# Side-chain substitutions in a minibinder against a nuclear transport factor 2 family protein

The starting design is a 73-residue, three-helix minibinder that rests mainly through its third helix on the target, a bacterial nuclear transport factor 2 family protein. All structures here are computed models, and the binding outcomes are predictions drawn from them rather than measurements.

Target sequence: MSMNLPESIANYLRSKSADAPSDSSASFTPDAVVIDKGEDAQYEGRDAIRQWMTGQVAGYSVKTEVTGVVEQGEETVVTALVSGDFPGSPAEFQYRFTLRDSLIFRLVIEFVAFR

Starting binder sequence: QNALTKLLEGLVEKLKSLPPEEQLDYSKEMLAIVQEVEKELQKEPPDMPPRYAKQLSMMKSVARGFIDRLENQ

The predicted pose of the binder on its target:
Amino acid sequence: MSMNLPESIANYLRSKSADAPSDSSASFTPDAVVIDKGEDAQYEGRDAIRQWMTGQVAGYSVKTEVTGVVEQGEETVVTALVSGDFPGSPAEFQYRFTLRDSLIFRLVIEFVAFR
Amino acid sequence: QNALTKLLEGLVEKLKSLPPEEQLDYSKEMLAIVQEVEKELQKEPPDMPPRYAKQLSMMKSVARGFIDRLENQ
């Protein structure tokens, strides 16, 4: 049984795939915000988010495997096992999504633990 | 030989080996080290290889994750 995710979230997570990276900026609202706690950085709007996504996969990407999905109030919290050629791999991350009109309005990403 | 990767692996191994009461201070030191390495590599052309950029980014994520959780305990 596959995990049920809103299409915008599923499309974003699929776009990060090492096998078939793609541009998923249309899954975000025009005024969406991505907060990457690891970089202590915030990206506002589709253009900034597209650039951020390009940097995430440029010439090198990691494998992201969804291991859990929980609804917490208005947030969809996705837990994923992230692996690749980096010290401490594999590692668990949380992706906290808030949707508006079925599109991603806010995404917060943070490291949780080594696995 | 990939000296950067070996350095970063050492930092992670040390973090993992420390008791929780020592991990906060060490995570702050680790973050500072990673940021300094990143700054030094960005001074030299050609641009930093994507592999190293990704490793440094992940290390900052690890460090900030530990700092956030341990300061909010």
């Amino acid at each position: 049984m596959s995990m049920n995710l809103p299409e915008s979230i599923a499309n974003y997570l699929r776009s990060k795939s090492a096998d078939a990276p793609s541009d998923s900026s249309a899954s975000f609202t025009p005024d969406a915000v991505v907060i990457d706690k690891g970089e202590d950085a915030q990206y506002e709007g589709r253009d900034a988010i597209r650039q951020w996504m390009t940097g995430q996969v440029a010439g090198y990407s990691v494998k992201t495997e969804v291991t859990g999905v929980v609804e917490q109030g208005e947030e969809t919290v996705v837990t994923a096992l992230v692996s690749g050629d980096f010290p401490g791999s594999p590692a668990e991350f949380q992706y906290r999504f808030t949707l508006r009109d079925s599109l991603i309005f806010r995404l917060v990403i943070e490291f949780v633990a080594f696995r | 030989q990939n000296a950067l990767t070996k350095l970063l692996e050492g930092l992670v191994e040390k973090l993992k080996s420390l008791p929780p009461e020592e991990q906060l201070d060490y995570s702050k030191e680790m973050l500072a080290i990673v940021q300094e390495v990143e700054k030094e590599l960005q001074k030299e052309p050609p641009d930093m290889p994507p592999r190293y950029a990704k490793q440094l980014s992940m290390m900052k994520s690890v460090a900030r994750g530990f700092i956030d959780r341990l300061e909010n305990q």

On helix 3, binder Met58, Ser61, Val62 and Phe66 cover an aromatic surface formed by target Phe86, Phe93, Phe111 and Phe114. Binder Ser57, Lys60 and Arg64 face a largely acidic stretch, target Asp36 to Asp40. Helix 1 leans against target Pro87 and Phe114. Each variant is built on, and compared with, the best design so far, called the incumbent.

## Variant 1: Ser57→Glu

After Ser57→Glu, the binder shows roughly the same predicted affinity as the incumbent, which is retained. On helix 3, serine's hydrogen bond to target Glu39 gives way to packing, with a negative charge now near target Asp36 and Glu39. A new contact between binder Pro50 and target Gly59 may help offset the expected repulsion.

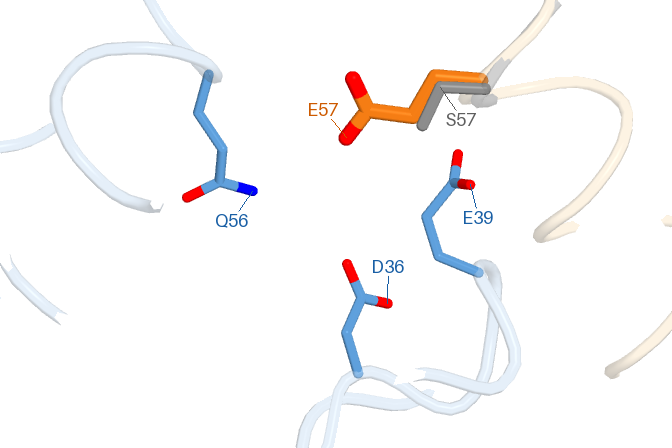
Ser57→Glu beside target Asp36, Glu39 and Gln56, with the old side chain gray, the new one orange and target residues blue. Only one of the repeated predictions is pictured each time, with dashes for its possible hydrogen bonds; the discussion ignores those that don't recur across predictions.

## Variant 2: Val12→Tyr/Met59→Tyr/Lys60→His/Ser61→Tyr

With these four substitutions introduced, predicted affinity falls sharply. The original residues touch target Pro87, Phe93 and Phe114, and binder Lys60 forms a salt bridge with target Glu39. The variant cannot be placed reliably on the target. Three bulky tyrosines may overcrowd the interface, but no single substitution can be blamed.

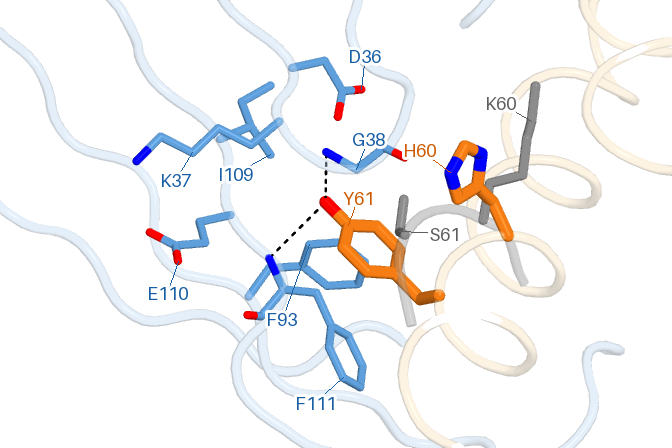
Ser61→Tyr/Lys60→His near target Asp36, Lys37, Gly38, Phe93 and Phe111.

## Variant 3: Leu8→Ala/Glu9→Pro/Lys60→Glu/Arg64→Trp

Computed affinity after this combination is greatly reduced, and the binder's position becomes uncertain. In the incumbent, binder Leu8 and Glu9 touch target Pro87, Lys60 pairs with target Glu39, and Arg64 hydrogen-bonds to the backbone of target Gly38. Proline could disrupt helix 1, while removing two positive charges and adding a negative one probably suits the acidic stretch poorly.

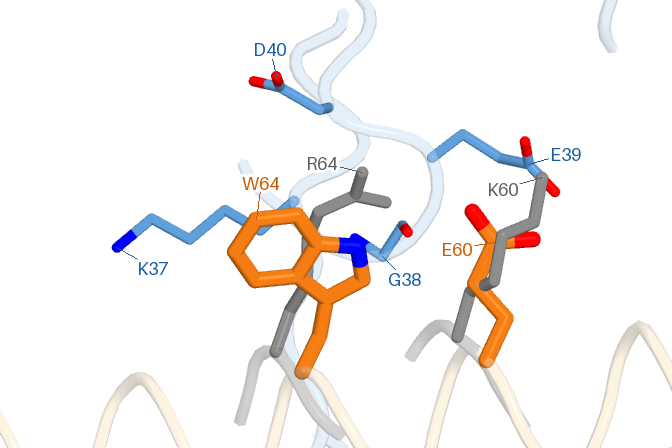
Arg64→Trp/Lys60→Glu, laid onto the earlier design's pose, beside target Lys37, Gly38, Glu39 and Asp40.

## Variant 4: Met58→Phe

Following Met58→Phe, the binder is predicted to bind more tightly, and this variant becomes the incumbent. The helix 3 phenylalanine keeps methionine's contacts with target Phe86 and Phe93 and also reaches target Tyr60. A rigid, flat ring plausibly fills this aromatic site better than a flexible chain. Nearby, binder Lys54 gains a salt bridge to target Glu39, while binder Arg51 loses one to target Asp85.

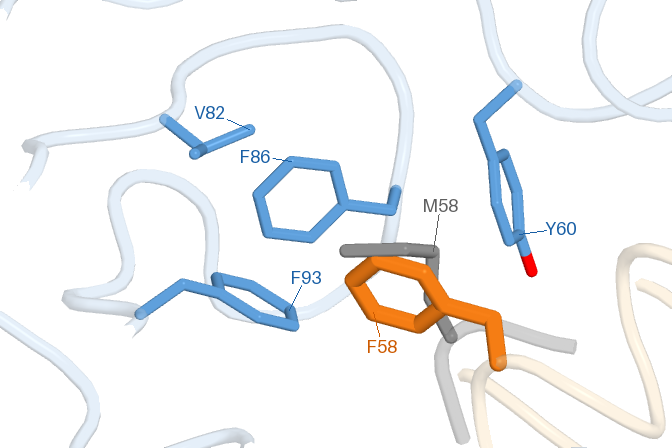
Met58→Phe among target Tyr60, Val82, Phe86 and Phe93.

## Variant 5: Arg69→Gln

Arg69→Gln pushes modelled binding downward. Near the end of helix 3, glutamine preserves arginine's packing against target Val112 and adds a hydrogen bond to its backbone, so the local contacts do not explain the decline. Farther away, binder Glu9 and Met59 lose their packing against target Pro87, which may contribute.

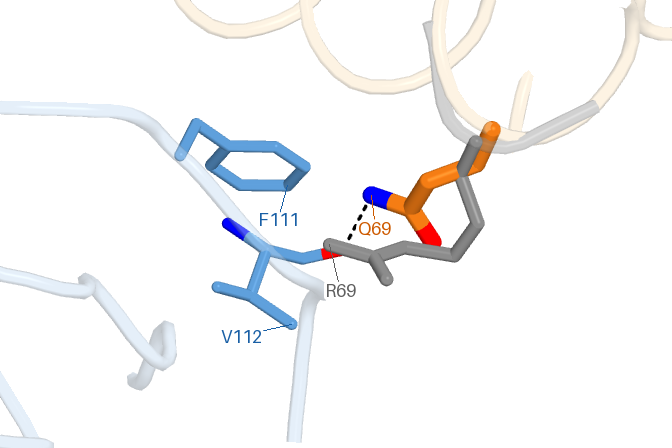
Arg69→Gln beside target Phe111 and Val112.

## Variant 6: Leu8→Met/Val12→Ile/Lys60→Tyr/Phe66→Tyr

Relative to the incumbent, this set weakens the predicted association. The two helix 1 positions keep their contacts, and binder Tyr66 adds packing against target Ala113 and a hydrogen bond to the backbone of target Phe114. At binder position 60, tyrosine still touches target Gly38 but forfeits lysine's salt bridge, which in this incumbent is to target Asp40. That loss is one plausible cause.

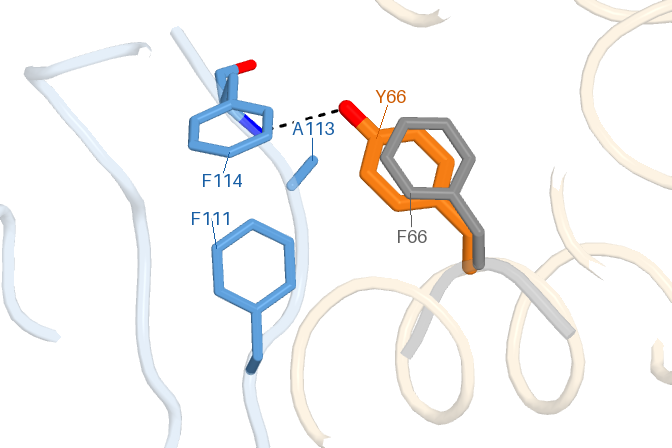
Phe66→Tyr beside target Phe111, Ala113 and Phe114.

## Variant 7: Leu8→Met/Ser27→Ala/Phe58→Ile/Gly65→Ala

After these substitutions, the binder shows a loss in predicted affinity, and it shifts on the target. Binder Met8 and Ala65 make firmer contact with target Pro87 and Phe111, respectively, while position 27 on helix 2 stays outside the interface. Binder Ile58 retains target Phe86 and Phe93 but loses Tyr60. This fits a preference for a ring at position 58, although the other substitutions may matter.

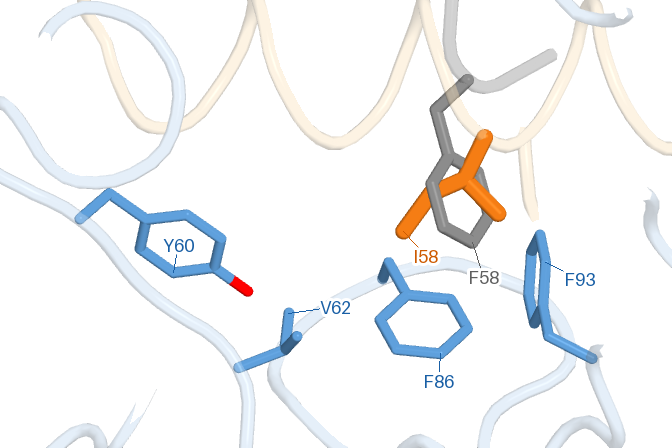
Phe58→Ile among target Tyr60, Val62, Phe86 and Phe93.

## Variant 8: Leu15→Ile/Lys54→Tyr/Ser57→Ala/Lys60→Val

With this combination introduced, computed affinity falls steeply. Replacing both binder lysines removes salt bridges to target Glu39 and Asp40 and a hydrogen bond to target Gln56; binder Tyr54 instead lies against target Gly55 and Ala58. Binder Arg64 also loses its salt bridge to target Asp40. Since binder Leu15 and Ser57 only graze the target in the incumbent, lost charge pairing seems the likelier explanation.

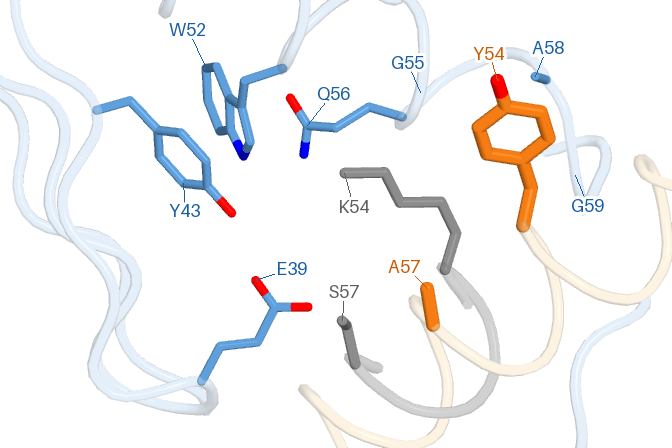
Lys54→Tyr/Ser57→Ala near target Glu39, Gly55, Gln56, Ala58 and Gly59.

## Variant 9: Arg69→Met

Predicted affinity after Arg69→Met is reduced. Methionine only brushes target Val112, against which arginine packs. Because glutamine keeps that contact and also fares worse, packing alone seems an insufficient explanation. Arginine's charge or reach may matter, although no salt bridge is evident.

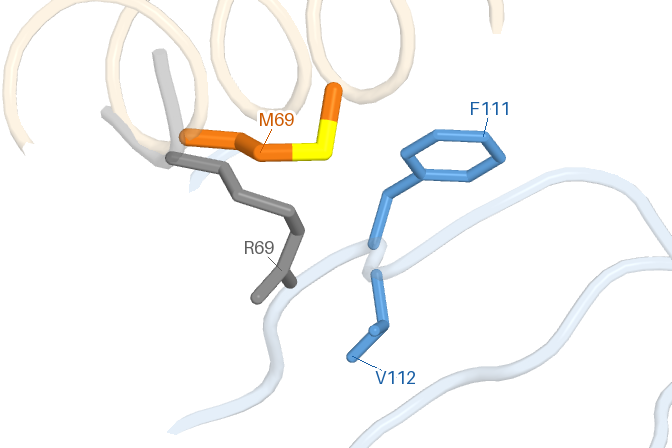
Arg69→Met beside target Phe111 and Val112.

## Variant 10: Val62→Trp

Following Val62→Trp, the binder is expected to bind far less tightly. This helix 3 valine sits against target Phe111 and Phe114, whereas the tryptophan variant yields no dependable arrangement of the complex. The large indole probably exceeds the available space, even though its chemistry matches the aromatic surroundings.

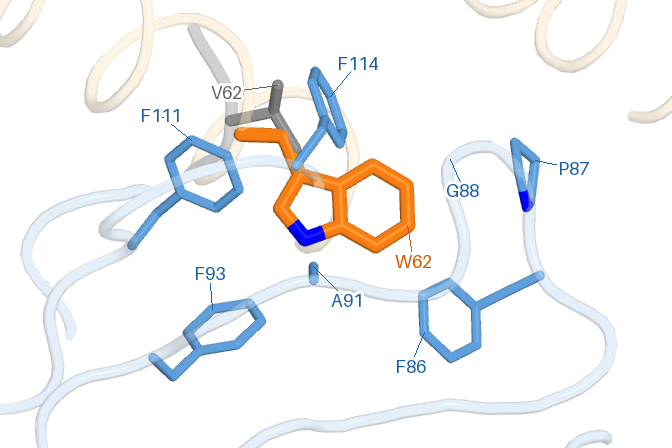
Val62→Trp near target Phe86, Pro87, Phe93, Phe111 and Phe114.

## Variant 11: Pro50→Gly/Arg51→Glu/Lys54→Phe/Asp68→Glu

Together, these helix 3 substitutions push predicted binding upward, and all four enter the incumbent. Binder Phe54 trades lysine's polar contacts with target Glu39 and Gln56 for packing against target Tyr60, Val62 and Phe86. Binder Glu51 also meets target Tyr60, which binder Phe58 relinquishes, while position 50 remains peripheral. Binder Glu68 gains a salt bridge to target Lys37, though it stays near the like-charged target Glu110. Wider aromatic packing and the new charge pair could both contribute; their effects cannot be separated.

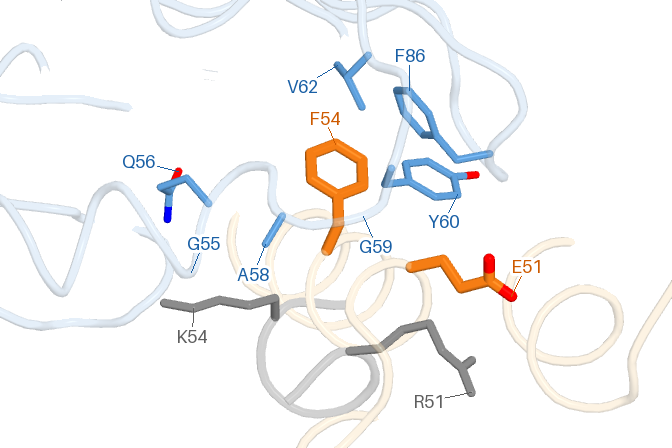
Lys54→Phe/Arg51→Glu near target Gln56, Ala58, Tyr60, Val62 and Phe86.

## Variant 12: Gly10→Asn

Relative to the incumbent, Gly10→Asn leaves the modelled association essentially unaltered and is not adopted. Neither residue at this helix 1 position engages the target consistently. Packing is lost between binder Val12 and target Pro87, and between binder Arg64 and target Gly38, without evident cost.

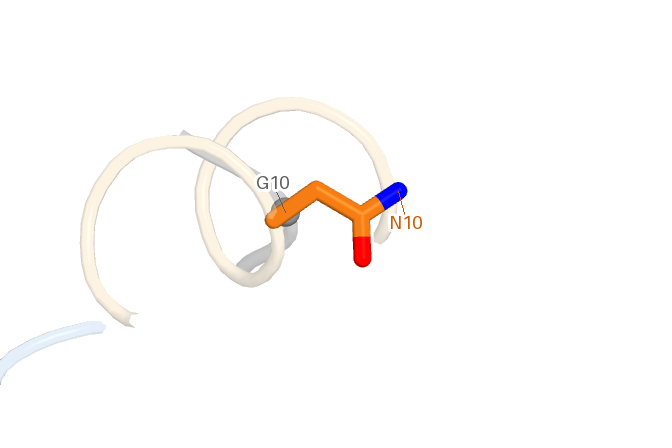
Gly10→Asn, with no target residue close enough to be drawn.

## Variant 13: Arg64→Leu

After Arg64→Leu, the binder shows a large loss in predicted affinity. Arginine hydrogen-bonds to the backbone of target Gly38 and lies against target Asp40, whereas leucine merely skims target Lys37 and Gly38. Helix 1 also loses contacts with target Pro87 and Gly88. A shorter, nonpolar side chain apparently cannot anchor helix 3 to this polar stretch.

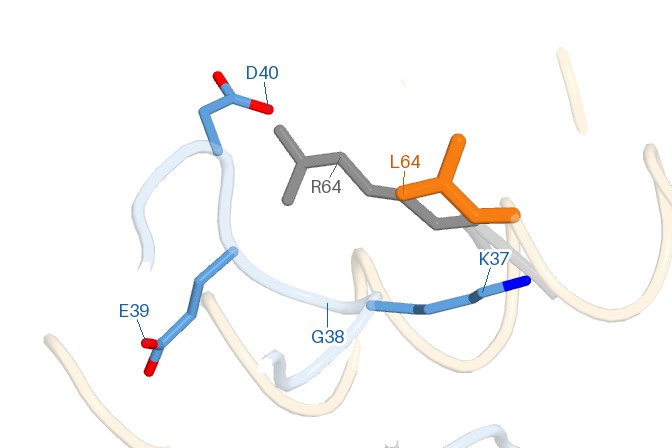
Arg64→Leu beside target Lys37, Gly38, Glu39 and Asp40.

## Variant 14: Met59→Leu/Ser61→Asn/Arg64→Asn/Phe66→Tyr

With these helix 3 substitutions introduced, modelled affinity falls. Both asparagines hydrogen-bond to the backbone of target Gly38, and contacts at binder positions 59 and 66 are unchanged. Binder Asn64, however, lacks arginine's charge and no longer reaches target Asp40, suggesting that the hydrogen bond supplies only part of arginine's contribution.

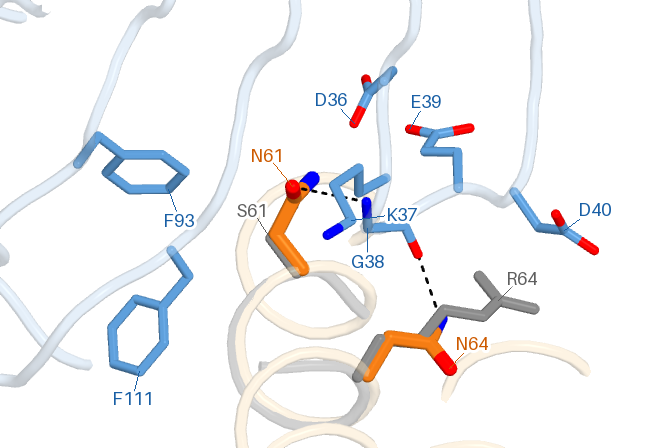
Ser61→Asn/Arg64→Asn near target Asp36 to Asp40, Phe93 and Phe111.

## Variant 15: Leu15→Lys

Expected affinity after Leu15→Lys is greatly reduced. The helix 1 leucine rests against target Phe114, and with lysine the binder has no well-defined placement. A charge is probably costly at this hydrophobic contact, and it might also disturb packing between the binder's own helices.

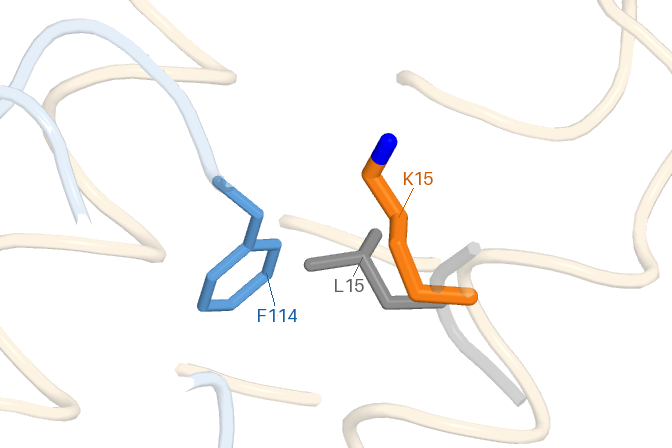
Leu15→Lys beside target Phe114.

## Variant 16: Phe66→Tyr

Following Phe66→Tyr, the binder is predicted to bind about as tightly as the incumbent, which is retained. Either ring packs against target Phe111 and Phe114, so the hydroxyl appears tolerated but unnecessary. The declines in variants 6 and 14 therefore probably arise from their other substitutions.

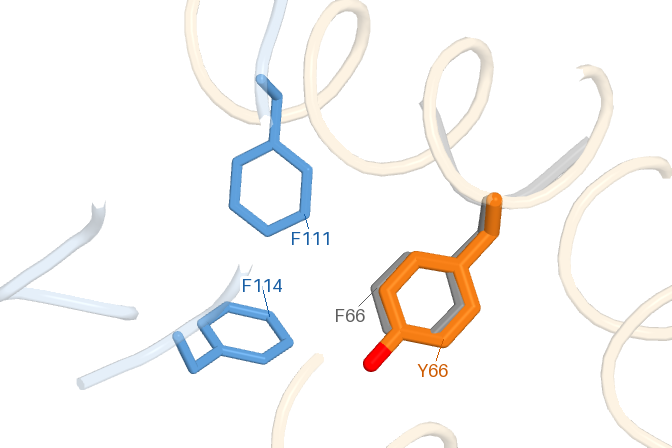
Phe66→Tyr beside target Phe111 and Phe114.

## The final design and the target's preferences

The best design is variant 11, which carries Pro50→Gly/Arg51→Glu/Lys54→Phe/Met58→Phe/Asp68→Glu. Its predicted binding is far better than that of the starting design, and its interface is modelled with confidence.

Final binder sequence: QNALTKLLEGLVEKLKSLPPEEQLDYSKEMLAIVQEVEKELQKEPPDMPGEYAFQLSFMKSVARGFIERLENQ

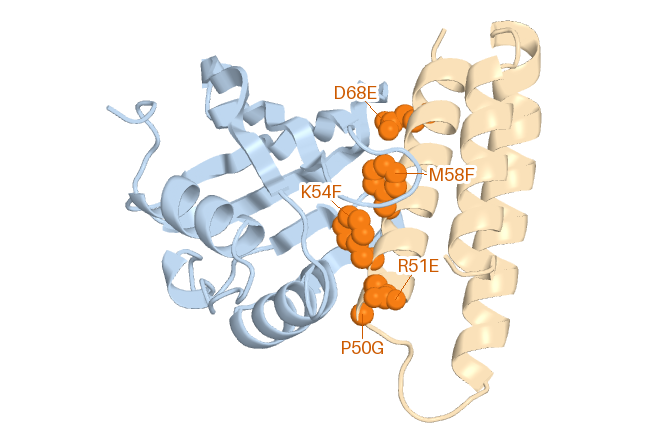
The final complex, with the target pale blue, the binder pale orange and side chains that differ from the start as orange spheres.

The predictions favor a binder whose hydrophobic side chains match the target's aromatic surface in size. Phenylalanine at binder position 58, against target Phe86 and Phe93, has the clearest support; phenylalanine at 54 and glutamate at 51 and 68 are supported only within a group. Around target Phe111 and Phe114, the models favor a compact valine at binder position 62 and a nonpolar leucine at 15, and accept phenylalanine or tyrosine at 66. Binder Leu8 and Val12 extend the contact over target Pro87.

Along the acidic stretch, the predictions favor long, positive side chains: arginine at binder position 64 and probably lysine at 60, although the latter is never changed alone. Arginine is also preferred at binder position 69, beside target Val112. They disfavor tryptophan's bulk at 62, lysine's charge at 15, and shorter, neutral replacements for either arginine, even ones that can hydrogen-bond to the target.